# Reading a minibinder interface on a histidine kinase

The target is a histidine kinase from Streptosporangiales, or possibly one domain of it.

Target sequence: MLDQLHVFDGRDLGRTLREHLTAWSGRTGVGLEIWALPTRDVPAARAKAVYAIIAEAVANVEAHSGARTVSVAVTSGDTALSFTVRDDGRGFAPEHRTGGRGLARMKAHAAALGGDLRVGTAPGRGTTISGVVPLR

Starting minibinder: MEKKITVNGKEYTFEELLEKMLDSSDEEAEELIKELLKSNPKAVKYLSKFLFFFEELKDIKADRREFYKAIIERYLEAVQ

The two are predicted to dock like this:
């Protein structure tokens, strides 16, 4: 926890996400497909929250999904950061609560800044984590 | 690395295709991208992912340039 927060100061979210995800993909062997990363400066608190959410999402892919590929999109519009992480792993039934602390942390990060996060999943259909964090 | 990309019988450079997508309406760009990804068996695997991300992001006015660039890059990596 401290090491990740110490390294990321909220600057250049796009570059930092690319570095993290690329290193993660190399270490784990899970294929990585980046569809979008933000190219604009983003306020530090928003950037840190989205970084934490994405890092937790790929950690969940590593720990629980059996996925071979993860796809990531993070975009910065005029008023909000939007993000999606989708894997091709096993998924789970929505009523099963395995690994729930990671999901709760991700929801808390989004909610603390007025955002929202949703999970789409089903057995055999992978998992999608999508959300939005307002820039103001 | 000037690779030519053929869509609907017309050749484009990377930048020409990108600018055509950017000059198009969302609906026109979607159809052009579908045709691009269907045009090569190695790229068709990206069709469902494109449609998913396009639907997830279309109501948020993100910079379309980066999204369309990523699509063309995925295509070129797949067909090499």
């Amino acid at each position: 926890m401290l090491d990740q927060l110490h390294v990321f100061d909220g600057r250049d979210l796009g570059r930092t996400l690319r570095e993290h995800l690329t290193a993660w993909s190399g270490r784990t062997g899970v294929g990585l497909e980046i569809w979008a990363l933000p190219t604009r400066d983003v306020p530090a608190a928003r950037a840190k929250a989205v970084y934490a959410i994405i890092a937790e999402a790929v950690a969940n892919v590593e720990a629980h999904s059996g996925a071979r590929t993860v796809s990531v999109a993070v975009t910065s519009g005029d008023t909000a950061l939007s993000f999606t992480v989708r894997d091709d792993g096993r998924g789970f039934a929505p009523e099963h609560r395995t690994g729930g602390r990671g999901l709760a942390r991700m929801k808390a990060h989004a909610a603390a800044l007025g955002g929202d996060l949703r999970v789409g999943t089903a057995p055999g259909r992978g998992t999608t984590i999508s959300g939005v964090v307002p820039l103001r | 690395m000037e690779k030519k990309i053929t869509v609907n019988g017309k050749e484009y450079t990377f930048e020409e295709l990108l600018e055509k997508m950017l000059d198009s309406s969302d609906e026109e760009a979607e159809e052009l991208i579908k045709e691009l990804l269907k045009s090569n068996p190695k790229a068709v695997k990206y069709l469902s992912k494109f449609l998913f991300f396009f639907e997830e992001l279309k109501d948020i006015k993100a910079d379309r340039r980066e999204f369309y660039k990523a699509i063309i890059e995925r295509y070129l990596e797949a067909v090499q």

Every structure and every effect on binding described here comes from computation, not from experiment.

## Binder helices 3 and 4 and the loop between them

In the starting design, our first reference, binder F53 in helix 3 rests against target W35, S71, A73 and T84, while binder I60 touches target S82. How does a variant with F to N at position 53 and I to S at position 60 compare?

Prediction: It probably underperforms the reference. No reliable pose emerges. Both substitutions trade hydrophobic side chains for smaller polar ones, so lost packing is a plausible cause.

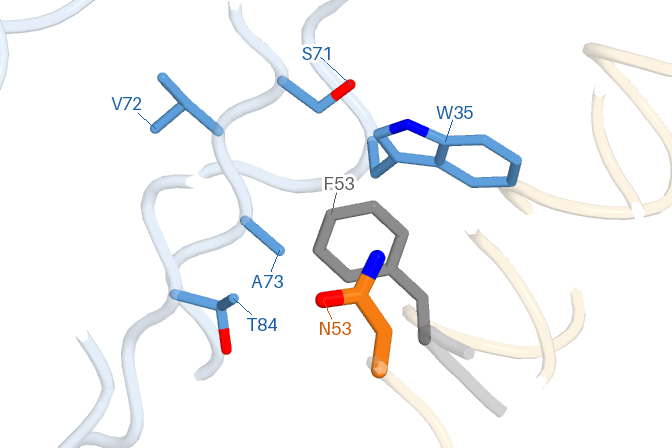
F to N at position 53 near target W35, S71, A73 and T84, with the old side chain gray, the new one orange and target residues blue. The close-ups each come from a single predicted structure, whose polar contacts are dashed; a bond that most other predictions lack is treated as absent in the text.

Binder R74, in helix 4, lies against target W35 and hydrogen-bonds to the backbone of target I34. Does R to V at position 74 raise binding?

Prediction: It doesn't; it lowers the expected binding. The model cannot place this variant confidently. Valine's short side chain has no hydrogen-bond donor, which probably costs the link to the backbone.

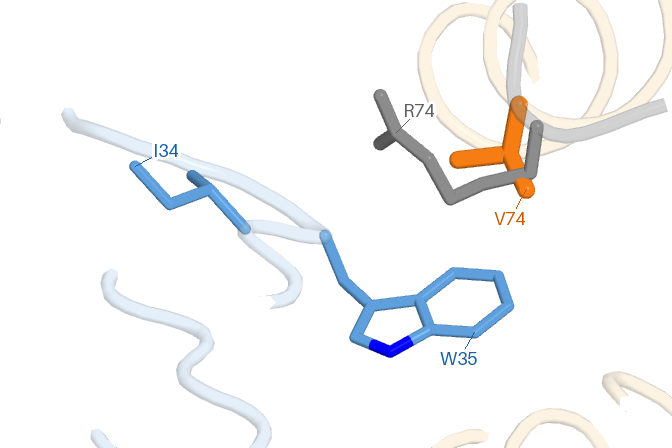
R to V at position 74, beside target I34 and W35.

Binder F50 only grazes target W35, whereas binder I71 sits against it. What do F to Y at position 50 and I to K at position 71 do to affinity?

Prediction: They lower it. The binding geometry is uncertain. Burying a charge against the tryptophan may be costly, though the added hydroxyl could also contribute.

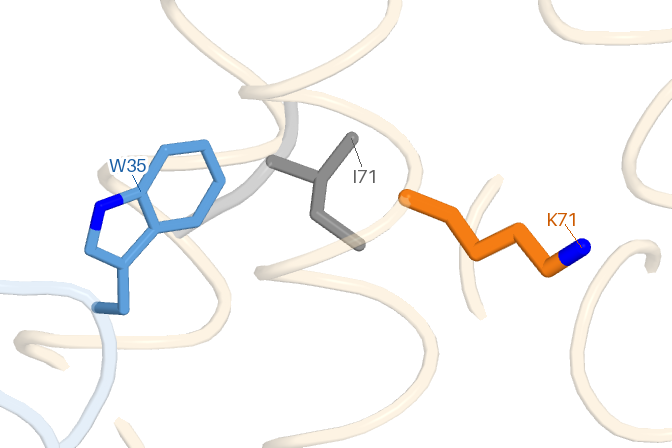
I to K at position 71 near target W35, with the variant laid onto the reference pose.

Binder D63, in the loop, makes only glancing contact with target T39. How does a variant with D to L at position 63 fare?

Prediction: It fares worse. There is no dependable pose, and so faint a contact does not explain the loss. Aspartate may help shape the loop.

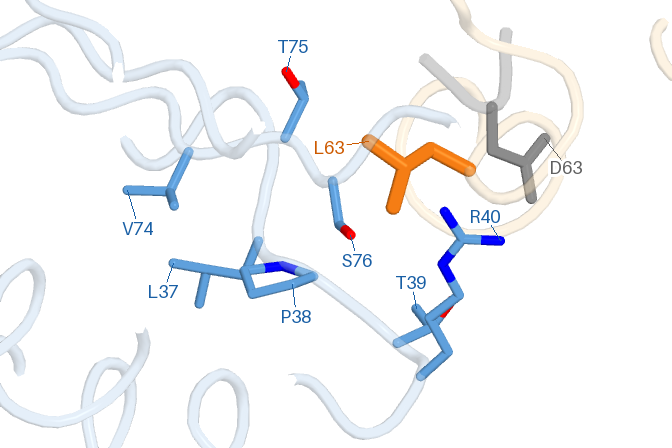
D to L at position 63, near target L37, T39, R40 and T75.

Binder F53 covers target W35, S71, A73 and T84, and binder F67 just brushes that tryptophan. If the reference acquires F to L at position 53 and F to G at position 67, which way does binding move?

Prediction: Downward, most likely. The variant has no convincing placement. Leucine offers less surface than phenylalanine, and glycine may loosen helix 4; either could be responsible.

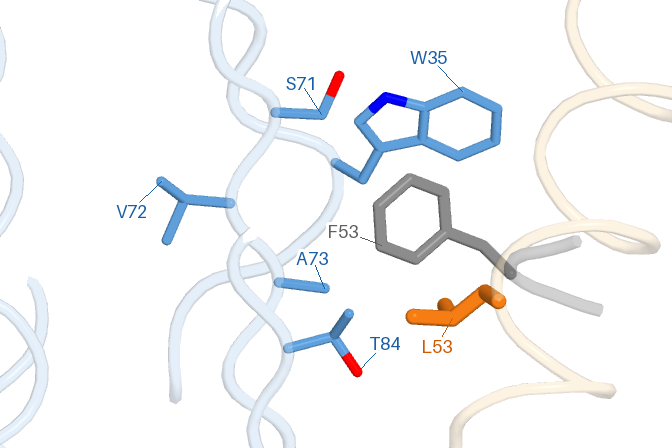
F to L at position 53, among target W35, S71, A73 and T84.

Return to binder R74, which contacts target W35 and the backbone of I34. Is the variant with R to K at position 74 a stronger binder?

Prediction: Yes, much stronger in the model. K74 keeps both contacts and also lies against target E33, while binder F50 settles onto target W35. The slimmer lysine may fit better while still supplying a donor and a positive charge. This variant becomes the reference.

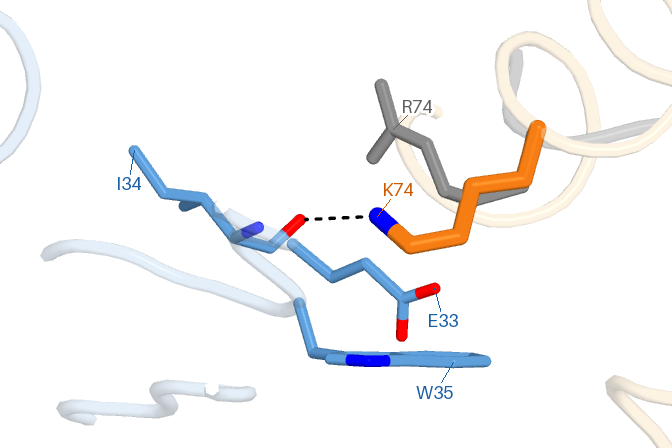
R to K at position 74, beside target E33, I34 and W35.

Binder D63 now skims target S76, and binder F67 rests on target W35. How do D to S at position 63 and F to V at position 67 affect the design?

Prediction: It probably underperforms the reference by a wide margin. No trustworthy pose is found. Losing an aromatic neighbor of the tryptophan may matter, but its effect cannot be separated from the loop change.

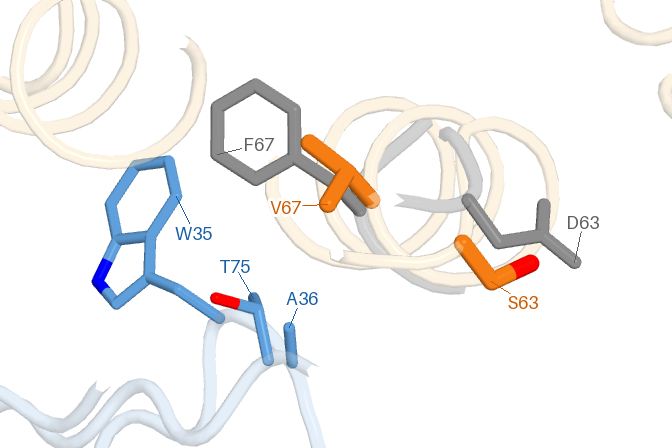
D to S at position 63 and F to V at position 67, laid onto the reference pose near target W35, A36 and T75.

## Helix 3 across the target's strands

Binder F53 still covers target W35, S71, A73 and T84, and binder I60 meets target T75, G77 and S82. Do F to M at position 53 and I to F at position 60 raise binding?

Prediction: They don't; computed binding falls sharply. M53 retains only target S71 and T84, and F60 shifts to target V132. Binder E56 gains a hydrogen bond to target S130, while binder F52 leaves target T84. Thinner packing at position 53 is one likely cause, though the bulk at 60 may contribute.

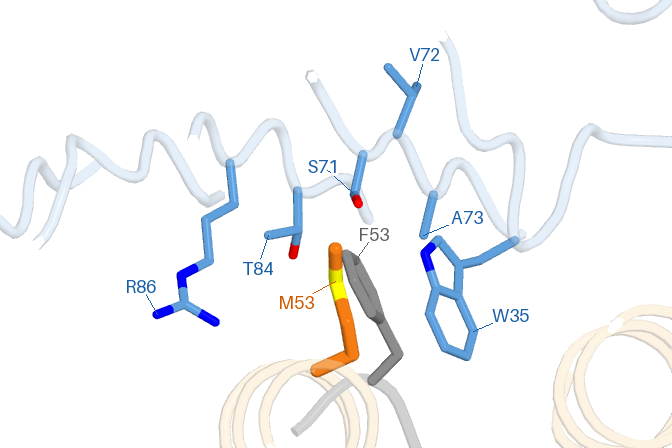
F to M at position 53, among target W35, S71, A73, T84 and R86.

Start again from binder I60, against target T75, G77 and S82, and binder I71, against target W35. What do I to Q at position 60 and I to V at position 71 do to affinity?

Prediction: They raise it greatly. Q60 lies against target S82 and V132 and hydrogen-bonds to target T84 and the backbones of F83 and G131. V71 stays on target W35. Binder E56 gains a hydrogen bond to target S130, while binder F52 and K74 lose their packing on target T84 and E33, respectively.

Glutamine's amide both donates and accepts hydrogen bonds, which suits available backbone groups on strands. That plausibly explains the gain, although neither substitution is tested alone. Both are carried forward.

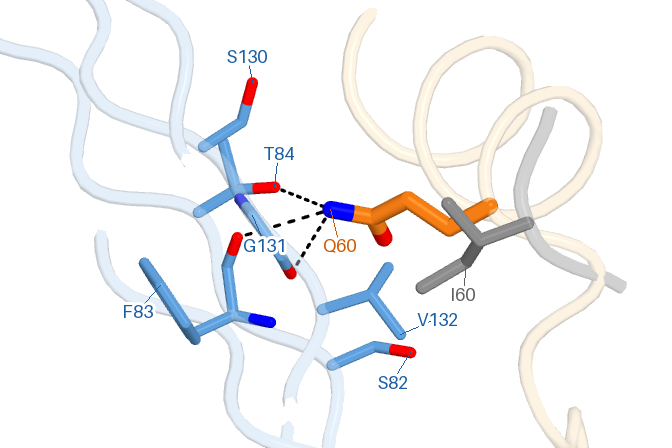
I to Q at position 60 near target S82, F83, T84, G131 and V132, with the old binder laid onto the new pose.

Binder K49 forms a salt bridge with target E33 and leans on target W35. How does a variant with K to E at position 49 fare?

Prediction: It fares better. E49 still leans on target W35, hydrogen-bonds to it and to target S71, and forms a salt bridge with target R86. Binder K74 now pairs with target E33, and binder F53 reaches target V72. The charge reversal seems to work because both target charges find a partner. This variant becomes the reference.

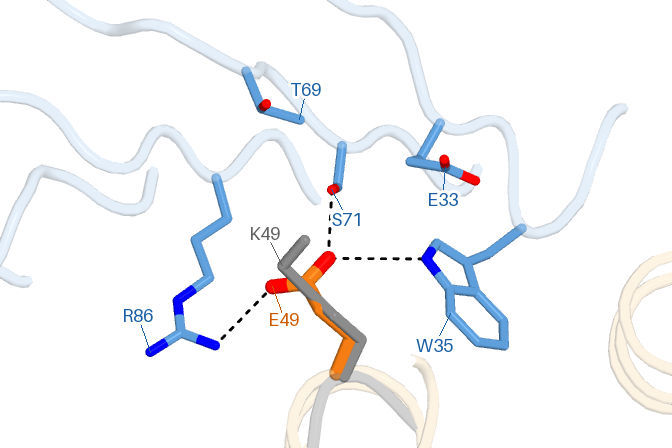
K to E at position 49, among target E33, W35, S71 and R86.

Binder F52 now rests on target R86 and T128, and binder D63 forms a salt bridge with target R40. If the reference takes F to Y at position 52 and D to L at position 63, where does binding go?

Prediction: Steeply downward, most likely. Y52 keeps only target R86, and L63 exchanges the salt bridge for contact with target T75. Binder E49 loses its hydrogen bond to target W35, and binder F53 leaves target V72. Binder Y46 gains contact with target E33, and binder E56 switches its hydrogen bond from target S130 to T84. Leucine is a suspect, having been unfavorable alone in the starting design, but tyrosine may add to the loss.

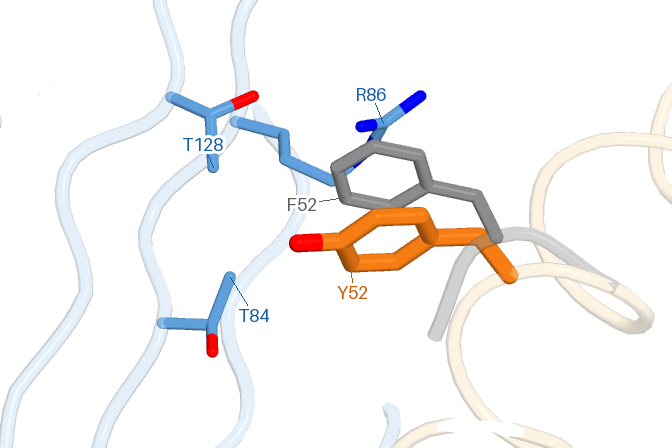
F to Y at position 52, beside target T84, R86 and T128.

Binder E49 bonds with target W35, S71 and R86, while binder F53 spans those residues plus target V72, A73 and T84. Do E to F at position 49 and F to V at position 53 make a stronger binder?

Prediction: No, a far weaker one is expected. The model finds no reliable arrangement. Phenylalanine cannot reproduce glutamate's polar bonds, and valine is probably too small to cover the patch.

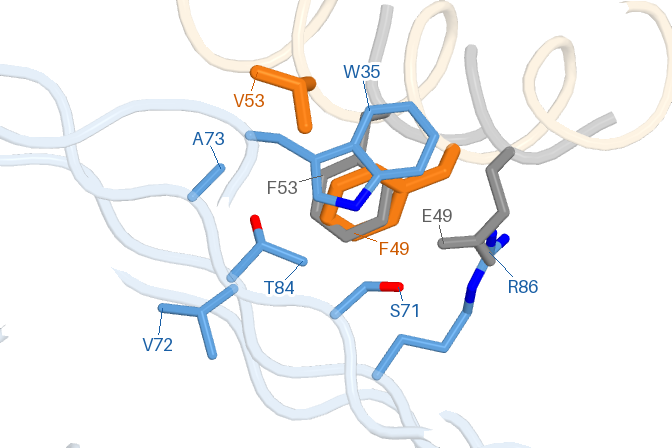
E to F at position 49 and F to V at position 53, near target W35, S71, A73, T84 and R86.

## The flanks of the site, near target E33 and R40

Binder Y46 lies against target W35. How does Y to E at position 46 affect the design?

Prediction: It probably falls far short of the reference. E46 gives up that packing and puts a negative charge near target E33. Binder E49 also loses its hydrogen bond to target W35, and binder F53 its contact with target V72. Repulsion and the missing ring likely both contribute.

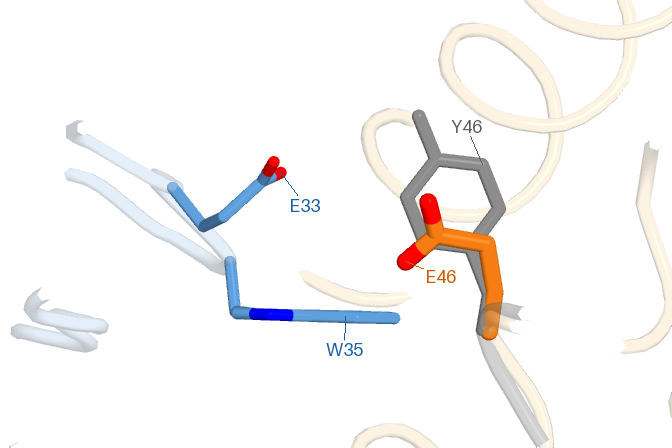
Y to E at position 46, beside target E33 and W35.

Binder Q60 hydrogen-bonds to target F83, T84 and G131, and binder D63 pairs with target R40. Do Q to S at position 60 and D to Q at position 63 raise binding?

Prediction: They don't; modelled binding drops substantially. S60 scarcely reaches target T75, while Q63 touches that residue and hydrogen-bonds to the backbone of target L37. Binder Y46 gains packing and a hydrogen bond with target E33, and binder F52 moves from target T128 to T84. Again binder E49 loses its bond to target W35, and binder F53 leaves target V72. The new contacts apparently cannot replace the strand hydrogen bonds and the salt bridge.

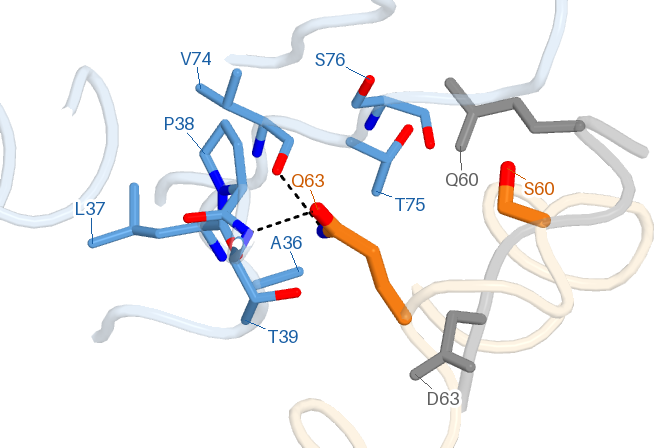
D to Q at position 63 and Q to S at position 60 near target L37, T39 and T75, with the old binder laid onto the new pose.

Binder Y46 and K74 both touch target W35, and the lysine also bonds with target E33 and the I34 backbone. What do Y to T at position 46 and K to L at position 74 do to affinity?

Prediction: They lower it markedly. No pose is secure enough to read contacts from. Threonine lacks the ring and leucine the charged donor, so both may weaken this flank.

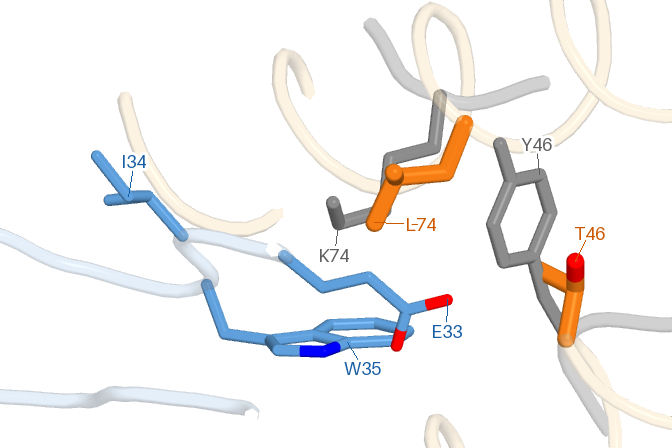
K to L at position 74 and Y to T at position 46, near target E33, I34 and W35.

Take the same binder pair, Y46 on target W35 and K74 on target E33, I34 and W35. How does a variant with Y to L at position 46 and K to D at position 74 fare?

Prediction: It fares much worse. Its placement is also unresolved. Aspartate would plausibly repel target E33, and the leucine's own effect remains unknown.

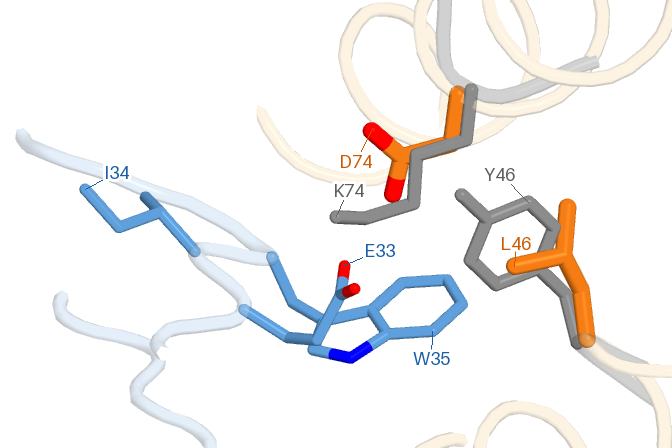
K to D at position 74 and Y to L at position 46, laid onto the reference pose near target E33, I34 and W35.

Consider binder Y46 alone, resting on target W35. If the reference acquires Y to F at position 46, which way does binding move?

Prediction: Probably nowhere; it stays about flat. F46 keeps the tryptophan contact, and binder E66 gains packing on target L37 and a hydrogen bond to the backbone of target T39. The hydroxyl appears dispensable when the ring remains. The reference keeps Y46.

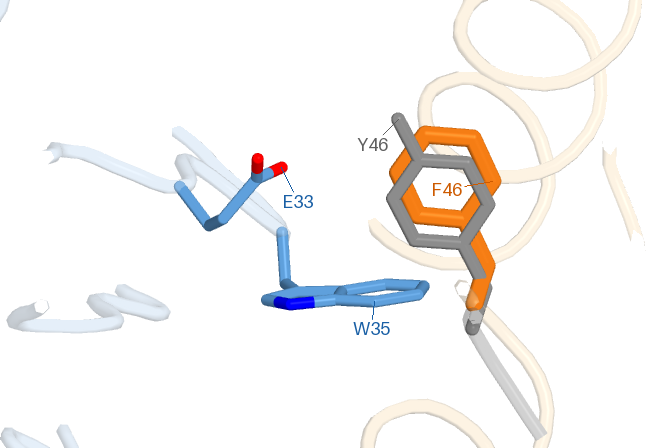
Y to F at position 46, beside target E33 and W35.

## The whole interface

The best design overall carries K to E at position 49, I to Q at position 60, I to V at position 71 and R to K at position 74. It is predicted to bind far better than the starting design, with a confidently modelled interface.

Its sequence: MEKKITVNGKEYTFEELLEKMLDSSDEEAEELIKELLKSNPKAVKYLSEFLFFFEELKDQKADRREFYKAVIEKYLEAVQ

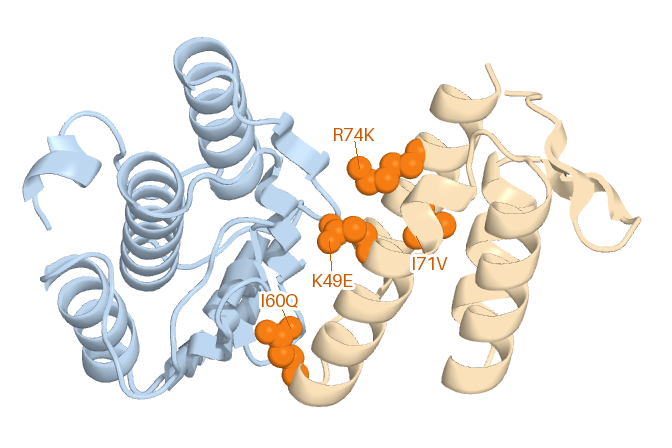
The final complex, with the target pale blue, the binder pale orange and side chains that differ from the start as orange spheres.

What does this target want from a binder? The predictions favor a largely hydrophobic surround for target W35, supplied by binder Y46, F50, F53, F67, A70 and V71. Tyrosine and phenylalanine serve about equally at position 46. Binder F53 also stretches across the neighboring strands, and every variant replacing it does worse, although each carries a second substitution.

Around that core, the predictions favor polar side chains matched to particular partners: glutamate at binder position 49 for target R86, S71 and W35, and lysine at 74 for target E33 and the I34 backbone. Glutamine at binder position 60, introduced together with valine at 71, reaches target F83, T84 and G131, and aspartate at 63 pairs with target R40.

The predictions argue against acidic residues at binder positions 46 and 74, close to target E33, against aliphatic residues at 74 and against leucine at 63. Less certainly, because the evidence comes from paired substitutions, they also discourage shrinking binder F53 or F67, or placing serine at 60 or lysine at 71.